# Designing an antibody Fv against a bacterial endonuclease

The site on this bacterial endonuclease mixes two kinds of chemistry. A helix rich in acidic and polar side chains runs beside strands and loops that carry aromatic and aliphatic ones. A binder has to cover the nonpolar surface while compensating for the water it strips from the neighboring charges.

Target sequence: MWFCYIVKCSDSSYYVGITKDLESRVSEHNAGYGSAYTAARRPVRLLWYEEHETRSSATKREGQIKRWRRAQKETLIAERSHSPV

Starting antibody Fv: VH: QVQLVQSGAEVKKPGASVKVSCKASGYTFTSSSDHWVRQAPGQGLEWMGTISNDYLGTNYAQKFQGRVSMTRDTSTSTVYMELSSLRYEDTAVYYCARAPGRRTRRGYEKITKYLPYWGQGTLVTVSS VL: QSVLTQPASVSGSPGQSITISCTGTSSDVGSDYEISWYQQHPGKAPKLMIYEDSKRASGVSSRFSGSKSGNTASLTISGLQAEDEADYYCFSRIGFQEYVFGGGTKLTVL

Computed backbone of the complex, before any changes:
């Protein structure tokens, strides 16, 4: 199982990524070991995720979402309303 | 040594709500999550939901969506589970359990996915 | 419905070995997620026996071992003793912050 996900950074920017373990990845971001982008913009908070059976499928989705404008990302987040409650 | 101590048994009527507390003692893990699990008489264990930190949030089993609420009070090291619109089939023992943080080689803690710490259970009886 | 299938009951004689199975999908049990096992005596809270597929919890006898192959996890108890008579549950993640217990297995010793 792979996840494609969106976190909200401290400057309100979005970061899109993939992982096999969301809890560990969000913890990694907030400890400063996730990426240079998110390390500079801690804390990050999980807003959205999507399950994918393969890495290839998750990677394709990640690339698609990364190219979206902010409003499109916000529409996606709002439609699912599956960010952790 | 971590201990989880739950509030006492409750008797409720159908349609009421119940709020069960679970107080942690010993130490507080910085990257723990808390789970609620119930067991109806003669039945198996049923996972109800988990509450984690502010960055990961809370999730409930679909069966309980809209009727369950889980909250944390970090100042008292207490977690709460509230179940509303109670039915006869909600009669069960309710357990809290804790998945502790594990320190990585880089020195930060991440949440584990197993439950070494359990409360003693709280019997909730729903009857007329 | 539980997505983790366990036999309803198993039995064995003192000194024998038994195995309890827990079968799910590749996304639940296969290579993706860790399995843990819990023992429950009547009237008591569950006790963690095995975590991360095969690691014994602190204070658990080496008579208990766990393994996972394909979509099936197994708890093996060797040298059965009367106190092993209990209910046993497997537990797995099935998604982000989403978990499930197996249906449980009642172990009877003689």
């Amino acid at each position: 199982m792979w996840f494609c996900y969106i976190v909200k950074c401290s400057d309100s920017s979005y970061y899109v990524g993939i992982t096999k373990d969301l809890e560990s990845r969000v913890s990694e971001h907030n400890a400063g070991y996730g990426s240079a982008y998110t390390a500079a913009r801690r804390p990050v908070r999980l807003l959205w995720y999507e399950e994918h059976e393969t890495r290839s499928s998750a990677t394709k989705r990640e690339g698609q979402i990364k190219r979206w404008r902010r409003a499109q990302k916000e529409t996606l987040i709002a439609e699912r309303s599956h960010s952790p409650v | 040594q971590v201990q989880l101590v739950q509030s006492g048994a409750e008797v409720k009527k159908p349609g009421a709500s119940v709020k069960v507390s679970c107080k942690a003692s010993g130490y507080t893990f910085t990257s723990s999550s808390d789970h609620w699990v119930r067991q109806a008489p003669g039945q198996g264990l049923e996972w109800m939901g988990t509450i984690s930190n502010d960055y990961l949030g809370t999730n409930y089993a679909q069966k309980f969506q809209g009727r369950v609420s889980m909250t944390r009070d970090t100042s008292t090291s207490t977690v709460y589970m509230e179940l509303s619109s109670l039915r006869y089939e909600d009669t069960a023992v309710y357990y809290c359990a804790r998945a502790p943080g594990r320190r990585t080689r880089r020195g930060y803690e991440k949440i584990t996915k197993y439950l070494p710490y359990w409360g003693q259970g709280t019997l909730v009886t729903v009857s007329s | 419905q539980s997505v983790l299938t366990q036999p309803a009951s198993v039995s064995g004689s003192p000194g024998q070995s038994i195995t309890i199975s827990c079968t799910g999908t590749s996304s639940d049990v296969g290579s993706d997620y860790e399995i843990s096992w819990y023992q429950q005596h009547p009237g008591k809270a569950p006790k963690l026996m095995i975590y991360e597929d095969s690691k014994r919890a602190s204070g658990v006898s080496s008579r208990f071992s766990g393994s996972k192959s394909g979509n099936t996890a197994s708890l093996t108890i060797s040298g059965l003793q009367a106190e092993d008579e209990a209910d046993y549950y497997c537990f797995s993640r099935i998604g982000f912050q989403e978990y499930v217990f197996g249906g449980g297995t009642k172990l009877t010793v003689l």

HC and LC denote the antibody's heavy and light variable domains, numbered sequentially along each chain. All structures and all shifts in binding described here came from computation, and none was checked by experiment. A script chose each change and applied it to the template, meaning the best design up to that point.

In the starting model, HC Y55 and L56 of CDR-H2 lay against target P43, E23 and V26, and HC Y55 formed a main-chain hydrogen bond with target L46. In CDR-H3, HC R106 and Y108 met target Y33, with HC Y108 also covering target S27, E28 and A31. The LC reached the site through CDR-L1 and CDR-L3.

## 1. HC position 53

N to D at position 53 of the HC left predicted binding about the same. Neither side chain kept a steady contact with the target from this spot in CDR-H2, which may be why the added charge mattered so little. HC K110 gained a contact with target S24, to no evident benefit, and the template was kept.

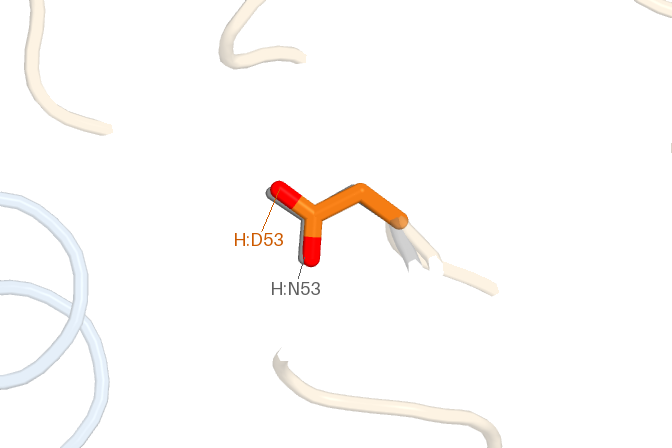
HC N to D at position 53, with the old side chain gray and the new one orange; target residues, blue in the close-ups, are too distant to appear here. Only one of the repeated predictions is pictured each time, with dashes for its possible hydrogen bonds; only those that persist from model to model count as bonds in the text.

## 2. LC position 96

F to V at position 96 of the LC was strongly disfavored by the calculation. The phenylalanine, in CDR-L3, had nestled among target F3, L22, E23, L46, Y49 and P84, a largely hydrophobic patch. The mutant could not be placed reliably on the target, so its contacts are unknown. Valine is nonpolar too, but probably too short to fill the space the ring occupied.

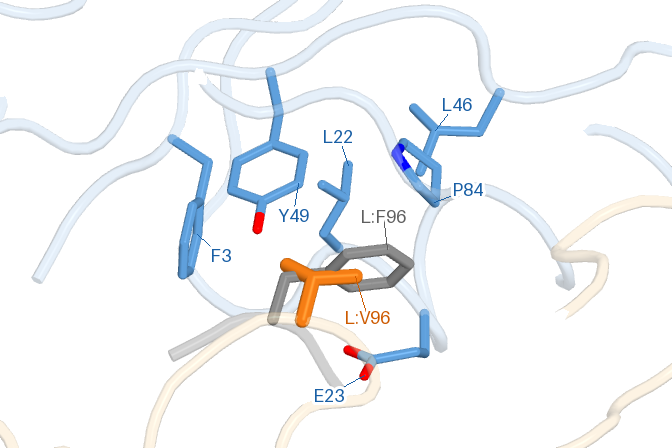
LC F to V at position 96, with target F3, L22, E23, L46, Y49 and P84.

## 3. HC position 113

With K to S at position 113 of the HC, the mutant underperformed badly in silico. The lysine had extended from CDR-H3 to form a salt bridge with target D21. Serine has neither the charge nor the reach to replace it. No trustworthy model of the complex emerged, but leaving the aspartate without this partner is a plausible cause.

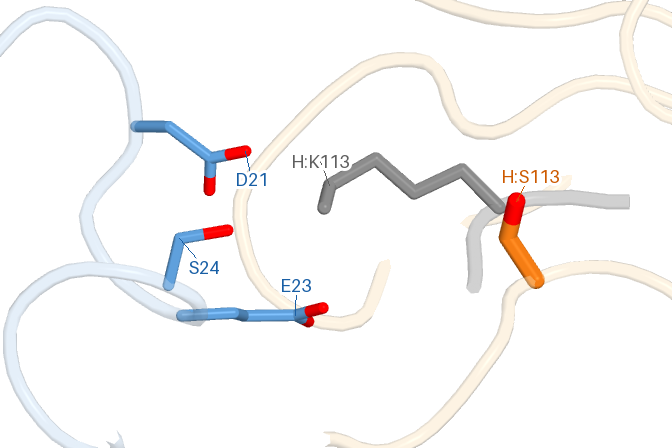
HC K to S at position 113, with target D21, E23 and S24.

## 4. LC position 94

I to H at position 94 of the LC was predicted to impair binding. Neither residue made steady contact with the target. Elsewhere, LC D32 lost its hydrogen bond to the backbone of target M1, while HC K110 came up against target S24. The effect was presumably indirect, perhaps because isoleucine helps support the LC loops.

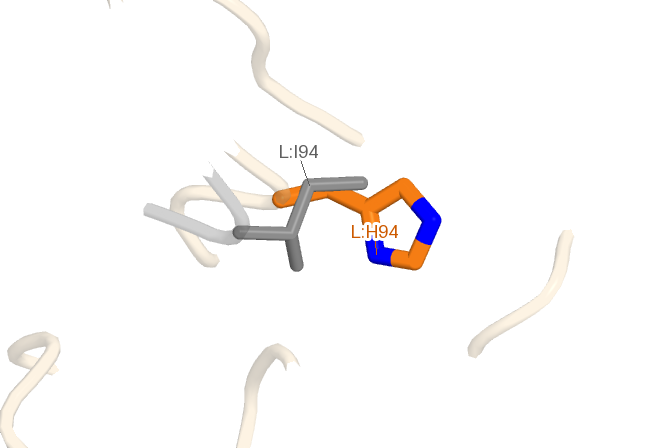
LC I to H at position 94, with no target residue near enough to draw.

## 5. HC position 58

T to S at position 58 of the HC was superior by the score, and this mutant became the template. Threonine had rested against target V85, whereas serine only grazed target H82 and V85. Lighter contact does not by itself explain a gain. Removing the methyl group may have let CDR-H2 settle more easily beside the target's C-terminal tail. In the new template, the backbone of HC L56 hydrogen-bonded to target H82, and LC F96 also touched that histidine.

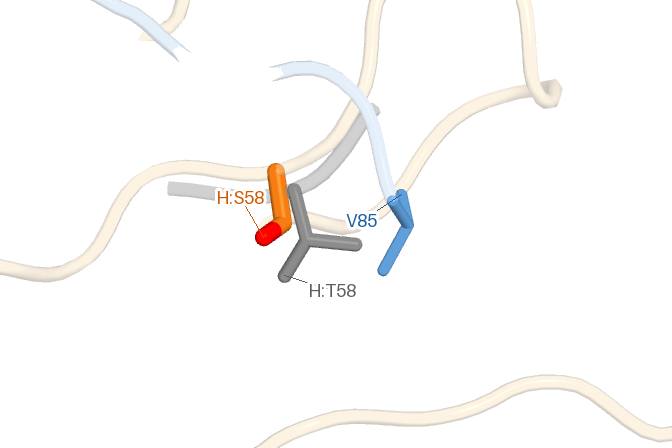
HC T to S at position 58, with target V85.

## 6. LC position 96

F to P at position 96 of the LC underperformed the template in silico. Proline still touched target F3, L22 and Y49, but gave up the phenylalanine's contacts with target E23, L46 and H82. HC Y55 traded target R45 for N30, HC L56 lost its bond to target H82, and LC Q97 drew closer to target E23. The penalty was milder than with valine, though both results suggest that a small nonpolar residue cannot cover this patch adequately.

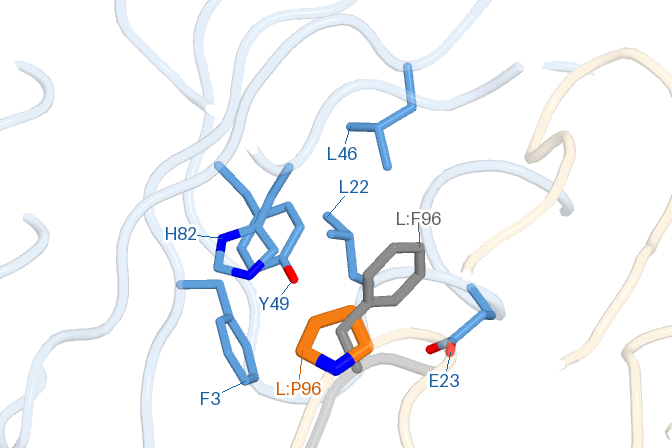
LC F to P at position 96, with target F3, L22, E23, L46, Y49 and H82.

## 7. HC position 54

D to L at position 54 of the HC was predicted to impair binding severely. In the template, this CDR-H2 residue hydrogen-bonded to target R45 through its backbone. The mutant yielded no dependable binding geometry. Leucine offers the same backbone atoms, so the aspartate side chain may have helped shape the loop or complemented the arginine's positive charge.

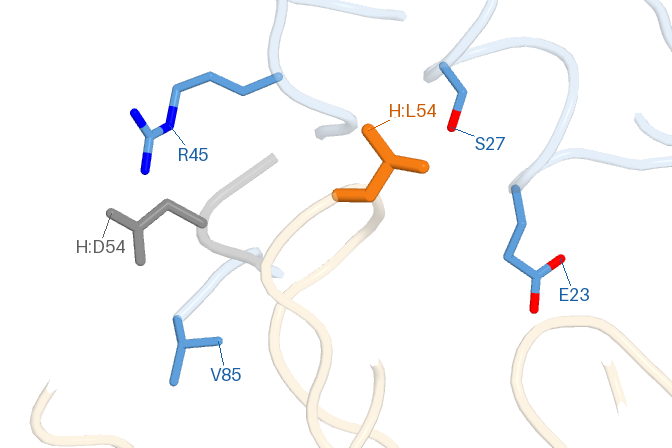
HC D to L at position 54, overlaid on the template's pose, with target E23, S27, R45 and V85.

## 8. HC position 57

G to N at position 57 of the HC proved far inferior by the score. Glycine had sat in glancing contact with target H82, P84 and V85, and with asparagine the placement of the antibody became uncertain. A side chain here might crowd the target's tail, or the CDR-H2 turn might need backbone angles that glycine adopts most easily.

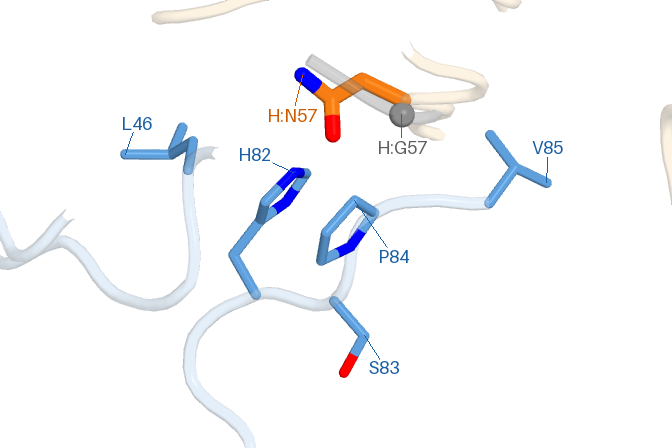
HC G to N at position 57, overlaid on the template's pose, with target L46, H82, S83, P84 and V85.

## 9. LC position 97

The calculation disfavored Q to H at position 97 of the LC. Histidine preserved the hydrogen bond from the CDR-L3 backbone to target E23 and also leaned against that glutamate. Since nothing was visibly lost, the contacts do not account for the decline. A rigid, polar ring may simply suit the space less well.

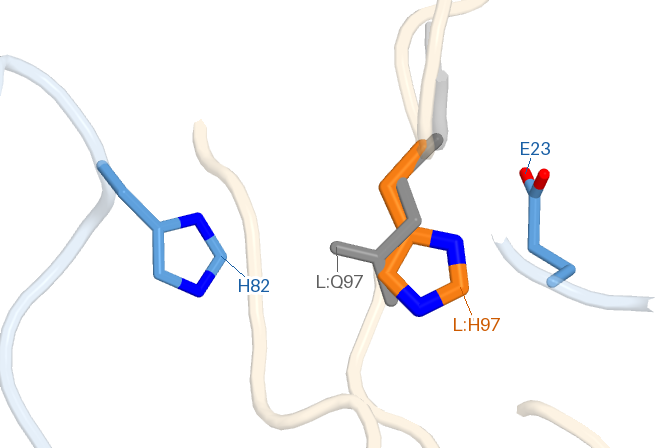
LC Q to H at position 97, with target E23 and H82.

## 10. HC position 54

D to Y at position 54 of the HC was inferior by the score. Tyrosine made no lasting contact, and the backbone bond to target R45 disappeared. HC Y55 moved from target R45 to N30, HC L56 lost its bond to target H82, and LC R93 lost its salt bridge with target D21. LC F96 picked up target P84. Together with the leucine mutant, this suggests that larger, uncharged residues at HC position 54 unsettle the seating of CDR-H2.

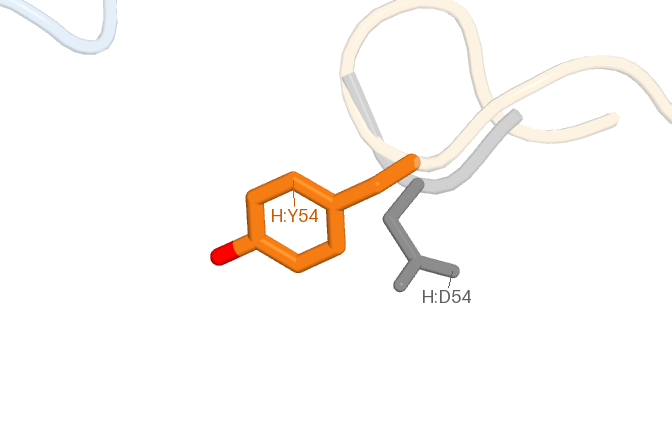
HC D to Y at position 54, with the template overlaid on the mutant's pose and no target residue close enough to show.

## 11. LC position 32

D to S at position 32 of the LC came out about even in the calculation. The CDR-L1 aspartate had formed a salt bridge with target K20, while serine only brushed target M1 and F3. The whole antibody shifted. HC D54 and Y55 lost their contacts with target R45 and L46, but HC Y55, E109 and I111 found new ones with target N30, S27 and E23, respectively. These gains may have offset the losses, so the mutant says little about the salt bridge alone. The template stayed as it was.

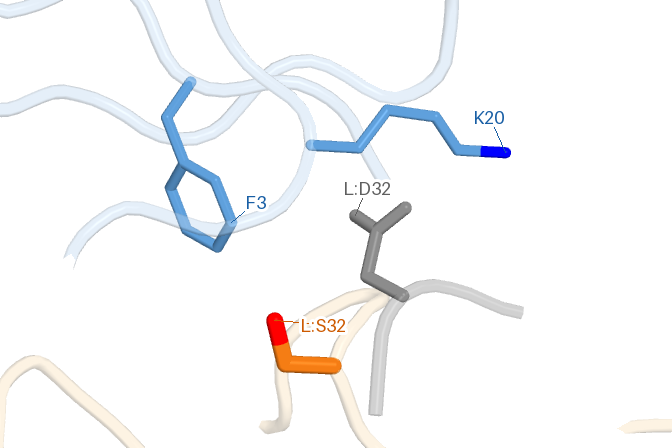
LC D to S at position 32, with the template overlaid on the mutant's pose and target F3 and K20 shown.

## 12. LC position 93

R to K at position 93 of the LC was predicted to improve binding and was carried forward. Arginine had bridged from CDR-L3 to both target D21 and E23, whereas lysine paired with E23 alone. LC Q97 gained contact with target E23, and HC Y55 with target N30. The smaller charged group may have allowed a closer fit around the glutamate, at little cost because HC K113 was available to pair with target D21.

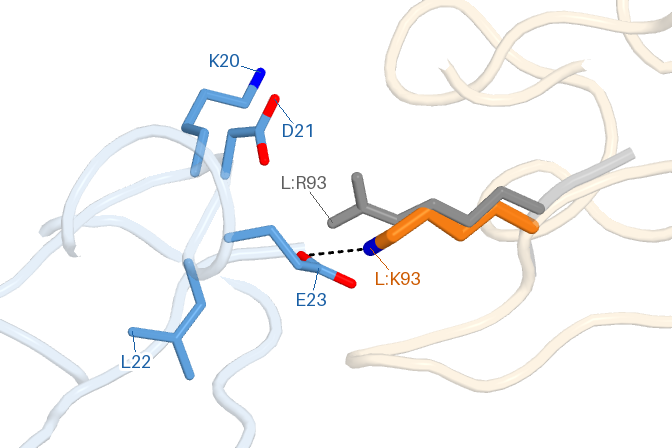
LC R to K at position 93, with target K20, D21, L22 and E23.

## 13. LC position 97

With Q to L at position 97 of the LC, the mutant outperformed the template by a wide margin in silico and replaced it. Like glutamine, leucine lay against target E23 and bonded to it through the backbone. The only other difference was that HC Y55 left target N30, so the contacts do not explain the size of the gain. Leucine may cover the glutamate's aliphatic stem without having polar atoms of its own to desolvate, which would also fit the poorer result with histidine.

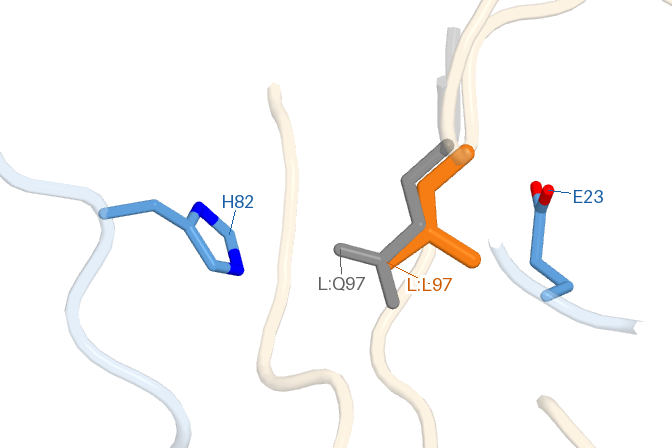
LC Q to L at position 97, with target E23 and H82.

## 14. HC position 56

L to Q at position 56 of the HC was heavily disfavored by the calculation. Glutamine kept leucine's contacts with target E23 and V26 and added hydrogen bonds to target S27 and the backbone of target E23, but the bond to target H82 was lost. HC Y55 gained target N30, and HC R106 formed a salt bridge with target E28. The new polar contacts apparently did not repay the cost of putting an amide against a surface better matched by leucine.

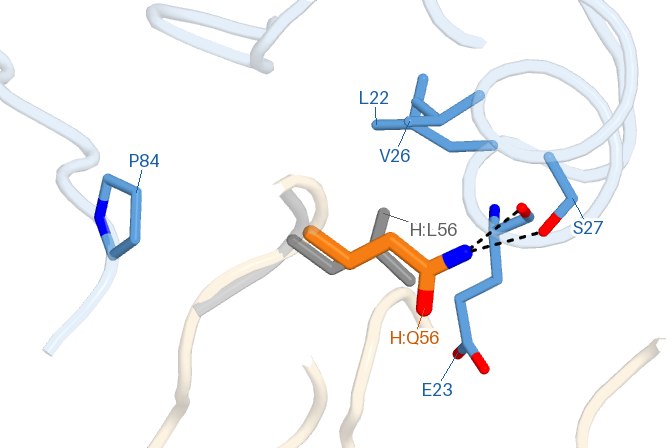
HC L to Q at position 56, with target L22, E23, V26, S27 and P84.

## 15. LC position 95

G to I at position 95 of the LC was predicted to impair binding sharply. Glycine had skimmed target F3 and E23, while isoleucine made only slight contact with target E51. LC L97 lost its backbone bond to target E23, and LC D32 its bond to target M1. Relief of the close approach between LC E98 and target E51, both negative, did not compensate. Nor did new contacts from HC Y55, R106 and K110 to target N30, E28 and S24. The branched side chain probably distorted or displaced CDR-L3.

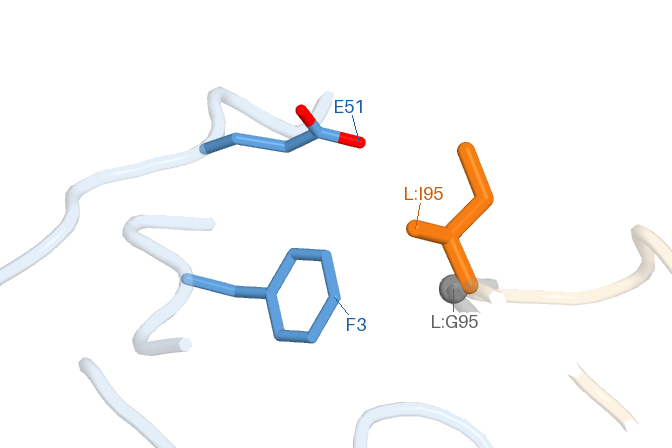
LC G to I at position 95, with target F3 and E51.

## The resulting design

The best design was mutant 13, which combined T to S at HC position 58, R to K at LC position 93 and Q to L at LC position 97. It far outperformed the starting Fv in silico, and its interface was modelled with confidence.

Final sequence: VH: QVQLVQSGAEVKKPGASVKVSCKASGYTFTSSSDHWVRQAPGQGLEWMGTISNDYLGSNYAQKFQGRVSMTRDTSTSTVYMELSSLRYEDTAVYYCARAPGRRTRRGYEKITKYLPYWGQGTLVTVSS VL: QSVLTQPASVSGSPGQSITISCTGTSSDVGSDYEISWYQQHPGKAPKLMIYEDSKRASGVSSRFSGSKSGNTASLTISGLQAEDEADYYCFSKIGFLEYVFGGGTKLTVL

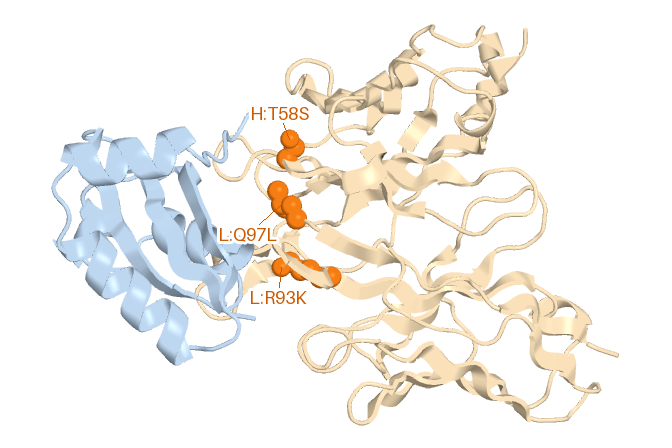
The final complex, with the target pale blue, the antibody pale orange and the side chains that differ from the start as orange spheres.

## What this target wants from a binder

The predictions favored a large aromatic residue at LC position 96, filling the patch around target F3, L22, L46 and Y49. They favored leucine at HC position 56, against target E23 and V26, and at LC position 97, beside target E23. The acidic pair was best served by lysines, with HC K113 facing target D21 and LC K93 facing target E23. HC Y55 and Y108 supplied further modelled contact with target P43, R45 and L46 and with the region from target S27 to Y33, though neither was varied.

Around these anchors, the calculation preferred small residues: glycine at HC position 57 and LC position 95, serine at HC position 58 and aspartate at HC position 54. It also preferred isoleucine to histidine at LC position 94, despite the lack of direct contact. The changes it disfavored shrank the aromatic anchor, removed the charge facing target D21, added bulk at the glycines or at HC position 54, or put polar side chains where leucine fitted, even when that brought extra hydrogen bonds.